# Mutating a minibinder against a nuclear transport factor 2 family protein

The target is a nuclear transport factor 2 family protein from Gammaproteobacteria. Its binding site spans helices, strands and loops, mixing hydrophobic patches with charged side chains.

Target sequence: MKRPQPGPSVIFRSLLLAAAATLAACGQTLTVEQQVIATIRQMEEKIENGERRPFMEYISEDFTGQDGRMTRDEVRALVVMQLNRHHRLHAQLFPIFVTETGEGRAEARFRALITGGPGWFPERGQVYDFETSWRDEGGDWLLEAASWDPVPLDEALDAL

Starting binder, 71 residues: SLTINGVFMNLFPDNPEPGVPPLDRDEIIEALKAIRRALARALAADGGKSPDLRRQFRKVSRLLEIAAAEQ

Folding the sequences together gives this model.
Amino acid sequence: MKRPQPGPSVIFRSLLLAAAATLAACGQTLTVEQQVIATIRQMEEKIENGERRPFMEYISEDFTGQDGRMTRDEVRALVVMQLNRHHRLHAQLFPIFVTETGEGRAEARFRALITGGPGWFPERGQVYDFETSWRDEGGDWLLEAASWDPVPLDEALDAL
Amino acid sequence: SLTINGVFMNLFPDNPEPGVPPLDRDEIIEALKAIRRALARALAADGGKSPDLRRQFRKVSRLLEIAAAEQ
């Protein structure tokens, strides 16, 4: 006994298109804040793994550091010196605060405990107060400005 | 050598300014524990929703586990 079956292709296509659109939207709904934080975390990972070149790829060619006192090349030299001086670097970031400052532009402010030493657990460290500026370039956030200053430990912990 | 004035370069972790001495191992452990407590408070306030806060909490916890194992 055969029953006529309705043509499933229209319903099936509609369901597949809705599902695909939903998945695409979910996969591309990160906020600017989430994107910048994810980028900072990638840079943190690269520096901790000693991946100097991948770390530098997050830094814009027109980068200025320390209120214009450092260039991108001087940041590279600093990173090389720190990675040579310390067998392993670690960075533990305090909560990151992001403010969108314009289309495709953001600022992120955070403190970081940065440590180094000969083993896996660091033997020396400092807390720095970071102020960073970011530009979105085709879906890739690049660091275009940064400043950092040391913060006394008691002051850093009081703000937690 | 760096070409920036030494006065403006607080080279981590080897260039402290007066009043901002570098941290020793015990001070680093103190800082990590304080950071973990702050992350736990932030996660509690957030209902555990932030993937970044969860990741940072796990990271600081792993580092403190290493500190305990190396004693």

Every structure and binding effect described here is predicted by computation, not measured. Each step mutates the binder's parent sequence, the best design so far, and is compared with it. Mutations carry forward only when the variant ranks higher.

## Step 1: Asn10Asp, Pro18Asp, Glu30Arg

In the binder's long loop, Asn10 makes a backbone hydrogen bond to target Tyr128, and Pro18 has no steady partner. Glu30, in the first helix, rests on target Leu157. What does changing the charge at all three do?

The variant ranks higher and becomes the parent sequence. Asp10 and Arg30 form salt bridges with target Arg85 and Asp154 respectively, while Asp18 meets target Pro150. Complementary charges probably help, though no single mutation can take the credit.

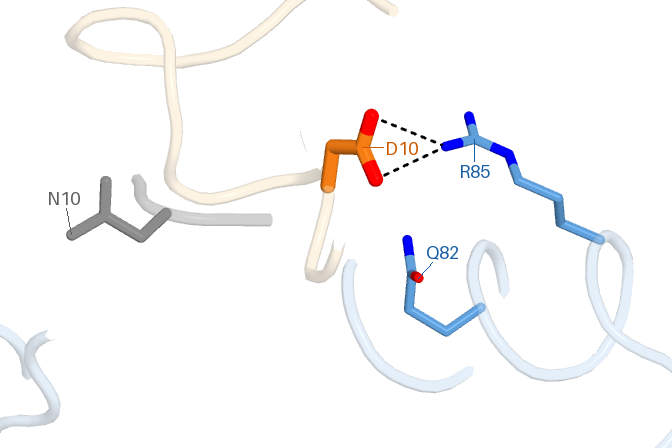
Asn10Asp with the old binder laid onto the new pose, showing the old side chain in gray, the new in orange, and target Gln82 and Arg85 in blue. Each close-up shows one of several predicted models, with close polar atoms joined by dashes; the text counts only contacts that most of the models share.

## Step 2: Asp10Ala, Pro22Lys, Gln56Tyr

Asp10 pairs with target Arg85, Pro22 grazes a target strand, and Gln56, in the second helix, hydrogen-bonds to target Gln92. How do their replacements fare?

The result is a predicted loss. Tyr56 bonds to target Arg41 instead, and Lys22 stays peripheral. Ala10 cannot form the salt bridge, a plausible cost.

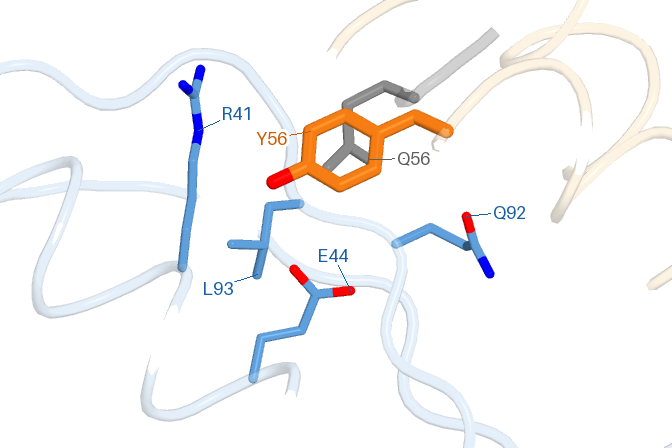
Gln56Tyr beside target Arg41, Glu44 and Gln92.

## Step 3: Asp14His, Arg41Met, Gln56Ile

Loop residue Asp14 pairs with target Arg124, while the binder's helical Arg41 and Gln56 hydrogen-bond to target Leu160 and Gln92. Do these polar links matter?

The ranking holds about level. All three links disappear and the new side chains make little contact, suggesting that none is essential.

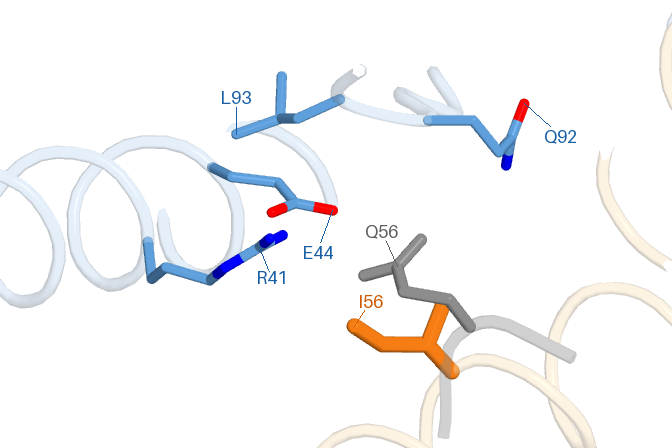
Gln56Ile near target Arg41 and Gln92.

## Step 4: Phe8Met, Ile28Leu, Ile35Phe

Phe8, in the loop, lies against target Arg69 and Met70. In the first helix, Ile28 contacts target Thr115 and Pro122, and Ile35 meets target Phe94 and Leu113. What comes of different hydrophobic shapes?

Predicted binding hardly changes. Met8 has no steady contact, but Leu28 and Phe35 cover much the same patches as before, which seem to accept more than one shape.

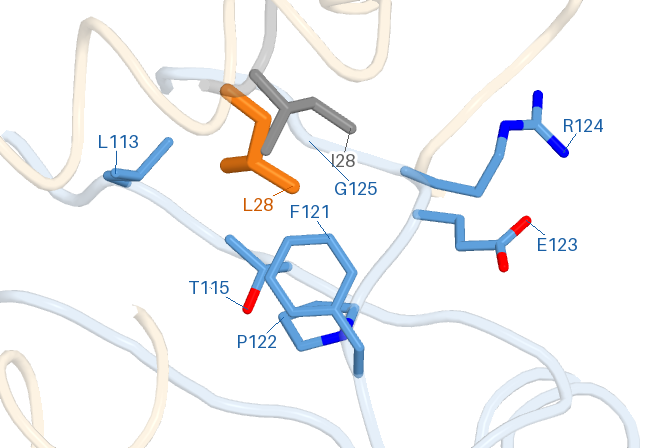
Ile28Leu among target Leu113, Thr115 and Pro122.

## Step 5: Ile4Val, Lys59His

Loop residue Ile4 has no lasting partner, whereas Lys59, in the second helix, forms salt bridges with target Glu44 and Glu48. What happens with valine and histidine?

The variant ranks about the same. Val4 brushes target Glu74. His59 hydrogen-bonds to target Glu48 and Gln92, perhaps offsetting the lost salt bridges.

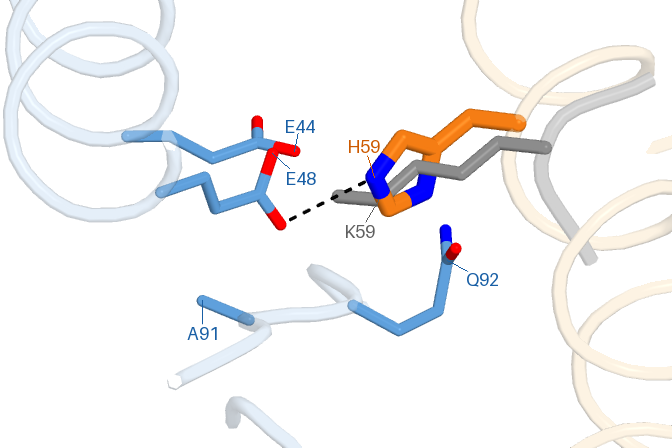
Lys59His with target Glu44, Glu48 and Gln92.

## Step 6: Leu23Tyr, Glu70Gln

Leu23, late in the loop, bonds backbone to backbone with target Gly125 and leans on target Gln126 and Leu153. Glu70, in the tail, skims target Phe121. How do an added ring and a removed charge compare?

There is no clear predicted change. Tyr23 adds packing and hydrogen bonds to the backbone of target Val127, Val151 and Leu153, while Gln70 remains marginal. The cost of burying a hydroxyl may cancel the benefit.

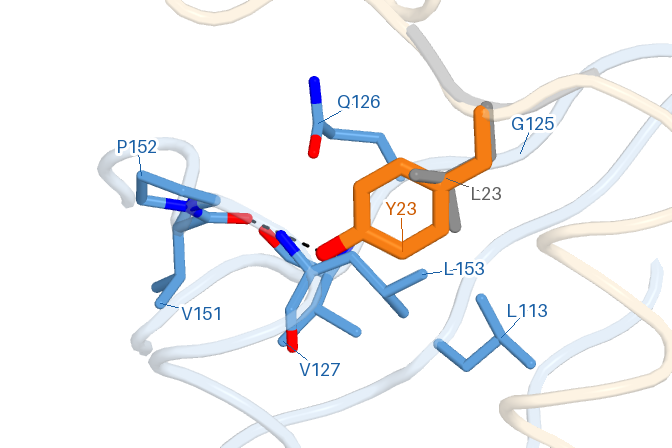
Leu23Tyr beside target Gly125, Val127, Val151 and Leu153.

## Step 7: Leu2Asn, Leu23Phe, Ala31Met

Leu2 has no steady contact, Leu23 sits against target Gly125 and Leu153, and Ala31, in the first helix, only just reaches target Leu113. Does a polar tip with more bulk at the other two sites make a difference?

The design ranks alongside the parent sequence. Phe23 and Met31 both press on target Leu113, but binder Arg30 loses its salt bridge, so the effects may balance.

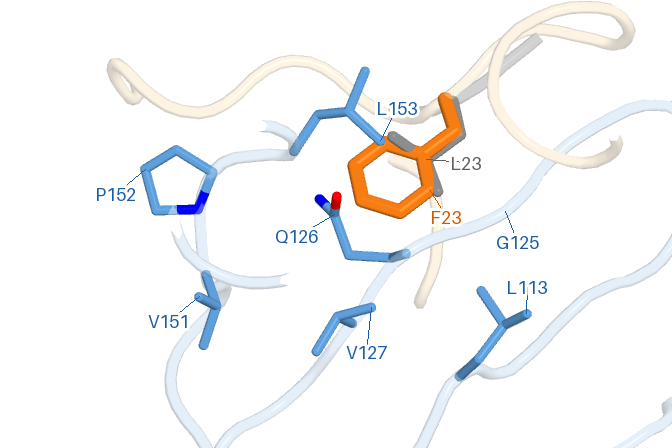
Leu23Phe among target Leu113, Val127 and Leu153.

## Step 8: Asp10Leu, Leu23Arg

Asp10 pairs with target Arg85, and Leu23 lies along target Gly125, Gln126 and Leu153. What if the charged position turns hydrophobic and the hydrophobic one charged?

A large predicted loss follows. Leu10 gives up the salt bridge. Arg23 keeps the backbone bond but brings charge to a largely nonpolar patch, so both mutations may contribute.

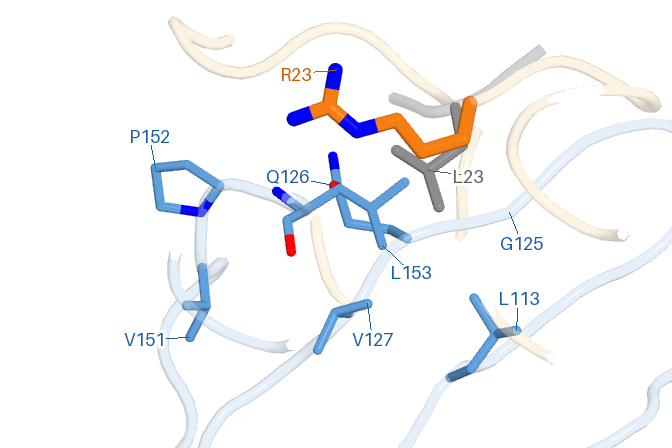
Leu23Arg near target Gly125, Gln126 and Leu153.

## Step 9: Ser1Asp, Phe12Asn, Leu23Gln

Ser1 has no steady partner, and Leu23 contacts target Gly125 and Leu153. Phe12 nestles among target His86 and the strand segments Ile114 to Gly116 and Arg124 to Gln126. How does a more polar loop fare?

It ranks far worse, and the binder shifts position. Asn12 bonds to target Gln66 and Trp148, away from the aromatic ring's pocket, while Gln23 keeps its backbone bond. Vacating that pocket is a likely cause, though not isolated here.

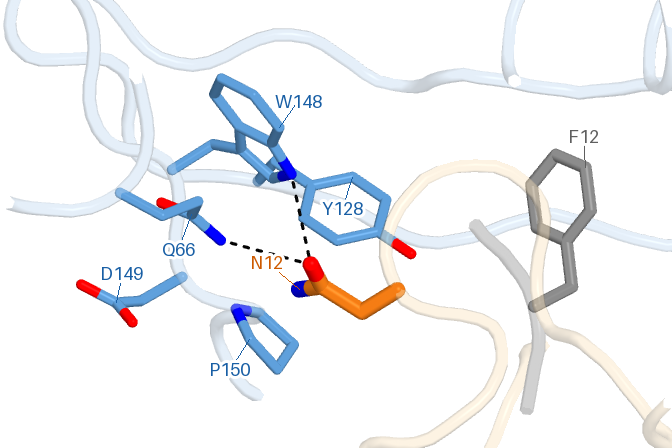
Phe12Asn with target Gln66, Tyr128 and Trp148, the old binder laid onto the new pose.

## Step 10: Met9His, Leu11Ile

In the loop, Met9 covers a target helix at Ala77, Leu78 and Met81, and Leu11 contacts target Leu78, Gln82 and Tyr128. How sensitive is this pair?

Predicted binding is essentially unchanged. His9 makes only slight contact, but Ile11 retains much of the packing and a backbone bond to target Tyr128, which may suffice.

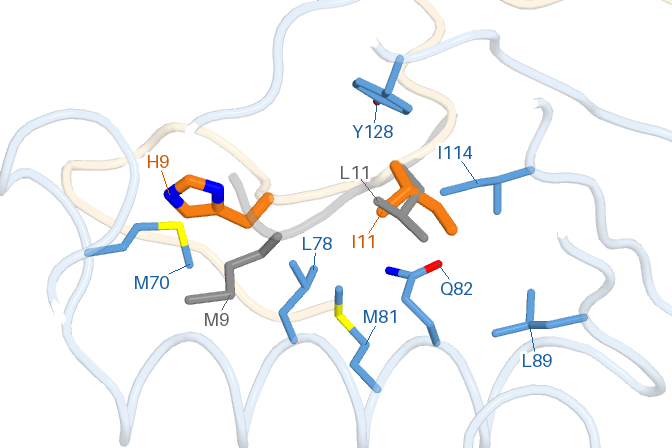
Leu11Ile and Met9His with target Leu78, Gln82 and Tyr128.

## Step 11: Met9Phe, Pro22Ala, Ala31Met

Met9 lies on the target helix around Leu78, while Pro22 and Ala31 graze target Gly125 and Leu113 respectively. What does resizing them do?

Neither a gain nor a loss is predicted. Met31 reaches target Phe94, Leu113 and Leu157, but Phe9 loses the helix packing, possibly an even trade.

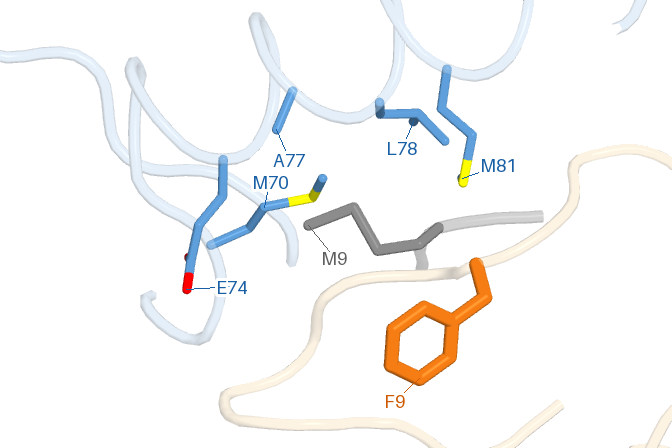
Met9Phe beside target Ala77, Leu78 and Met81.

## Step 12: Leu11Gly, Pro21Arg, Glu27Lys

Leu11 holds target Gln82 and Tyr128 through both packing and backbone bonds. Pro21 brushes target Gln126, and Glu27, in the first helix, meets target Leu153. What follows from a glycine and two positive charges?

Together they are predicted to weaken binding, and the pose moves. Arg21 and Lys27 keep the old partners, whereas Gly11 has none. The missing side chain and added flexibility probably loosen the loop.

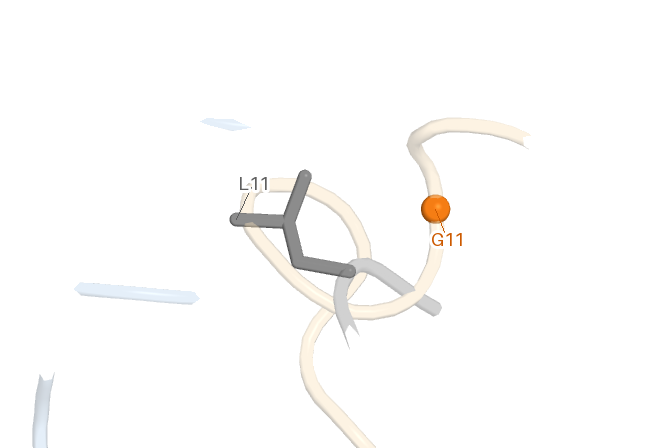
Leu11Gly, the old binder laid onto the new pose, with no target residue near enough to draw.

## Step 13: Asp10Ile, Leu11Val, Leu23Val

Asp10 pairs with target Arg85, Leu11 rests on target Leu78, Gln82 and Tyr128, and Leu23 on target Gly125, Gln126 and Leu153. How do beta-branched residues suit these sites?

The variant ranks lower. Ile10 meets target Trp148 but has no salt bridge, and both valines reach less of the target. Either change could explain the drop.

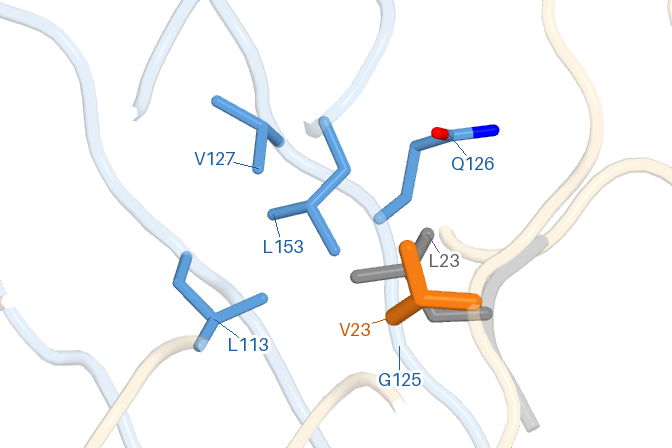
Leu23Val near target Gly125, Gln126 and Leu153.

## Step 14: Gln56Arg, Leu63Val

In the second helix, Gln56 hydrogen-bonds to target Gln92 and Leu63 touches target His90. What do a positive charge and a shorter side chain bring?

They bring a predicted gain, and this becomes the parent sequence. Val63 still touches target His90, while Arg56 lies against target Arg41 despite their like charges. Far away, binder Asn5 gains a bond to target Arg69. These contacts do not clearly explain the result.

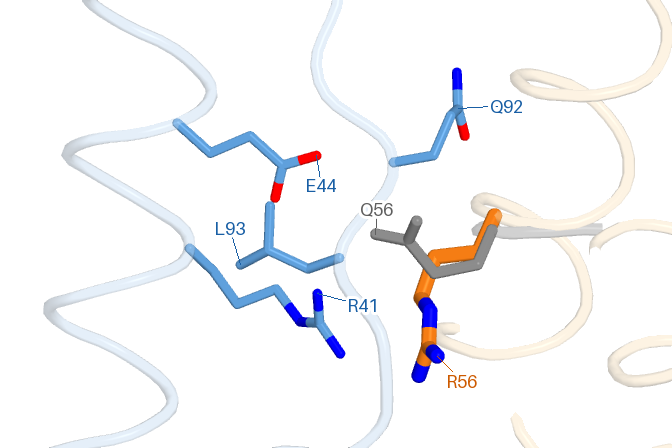
Gln56Arg with target Arg41, Glu44 and Gln92.

## Step 15: Asp10Leu, Ala34Val

Asp10 still pairs with target Arg85, and Ala34, in the first helix, contacts target Leu157. What if both become more hydrophobic?

The design ranks worse. Val34 keeps the same partner, but Leu10 has no steady contact, pointing to the lost salt bridge as the likelier cause.

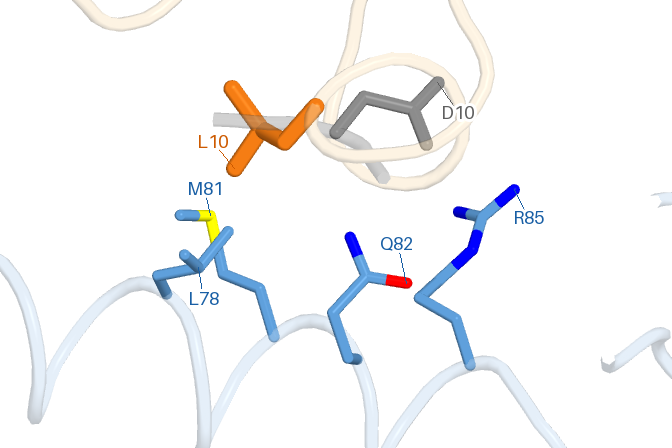
Asp10Leu near target Met81, Gln82 and Arg85.

## Step 16: Asp10Trp, Arg25Trp, Val63Trp

Asp10 bridges to target Arg85, Arg25 in the first helix skims target Phe121, and Val63 meets target His90. How do three tryptophans compare?

The ranking barely moves. Trp10 lies against target Met81 and Arg85, and the other two reach target Pro122. This added packing may compensate for the salt bridge.

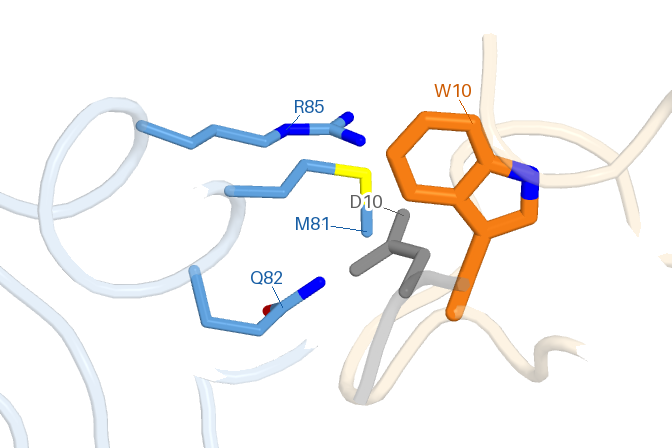
Asp10Trp beside target Met81, Gln82 and Arg85.

## The resulting design

The best design comes from step 14 and ranks far higher than the start, with a confidently predicted interface. It carries Asn10Asp, Pro18Asp, Glu30Arg, Gln56Arg and Leu63Val.

Final sequence: SLTINGVFMDLFPDNPEDGVPPLDRDEIIRALKAIRRALARALAADGGKSPDLRRRFRKVSRVLEIAAAEQ

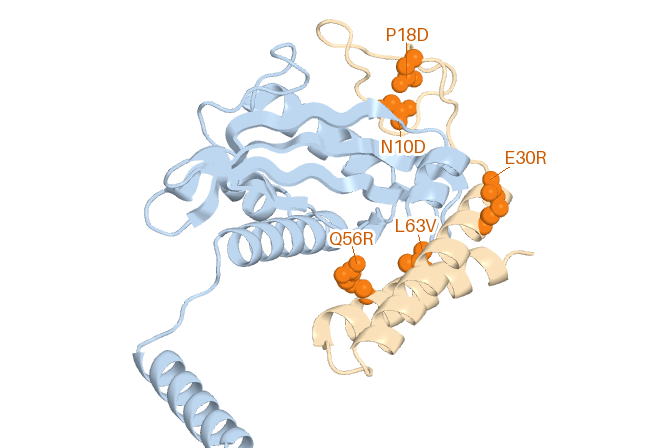
The whole final complex, target in pale blue and binder in pale orange, with side chains that differ from the start as orange spheres.

## What this target wants from a binder

The predictions favor a well-anchored binder loop: aspartate at 10 facing target Arg85, leucine or isoleucine at 11, phenylalanine at 12 against the target strands, and leucine or an aromatic residue at 23. Because mutations come in groups, these preferences are inferences.

Along the binder helices, they favor hydrophobic residues at 28 and 35, Arg30 near target Asp154, a polar partner at 59 for target Glu48, and Arg56 together with Val63. Extra bulk at 23 or 31 adds contacts without a predicted gain.

The changes to avoid are aliphatic residues at 10, glycine at 11, a small polar residue at 12 and, less certainly, valine at 11 or a shorter, polar or charged side chain at 23.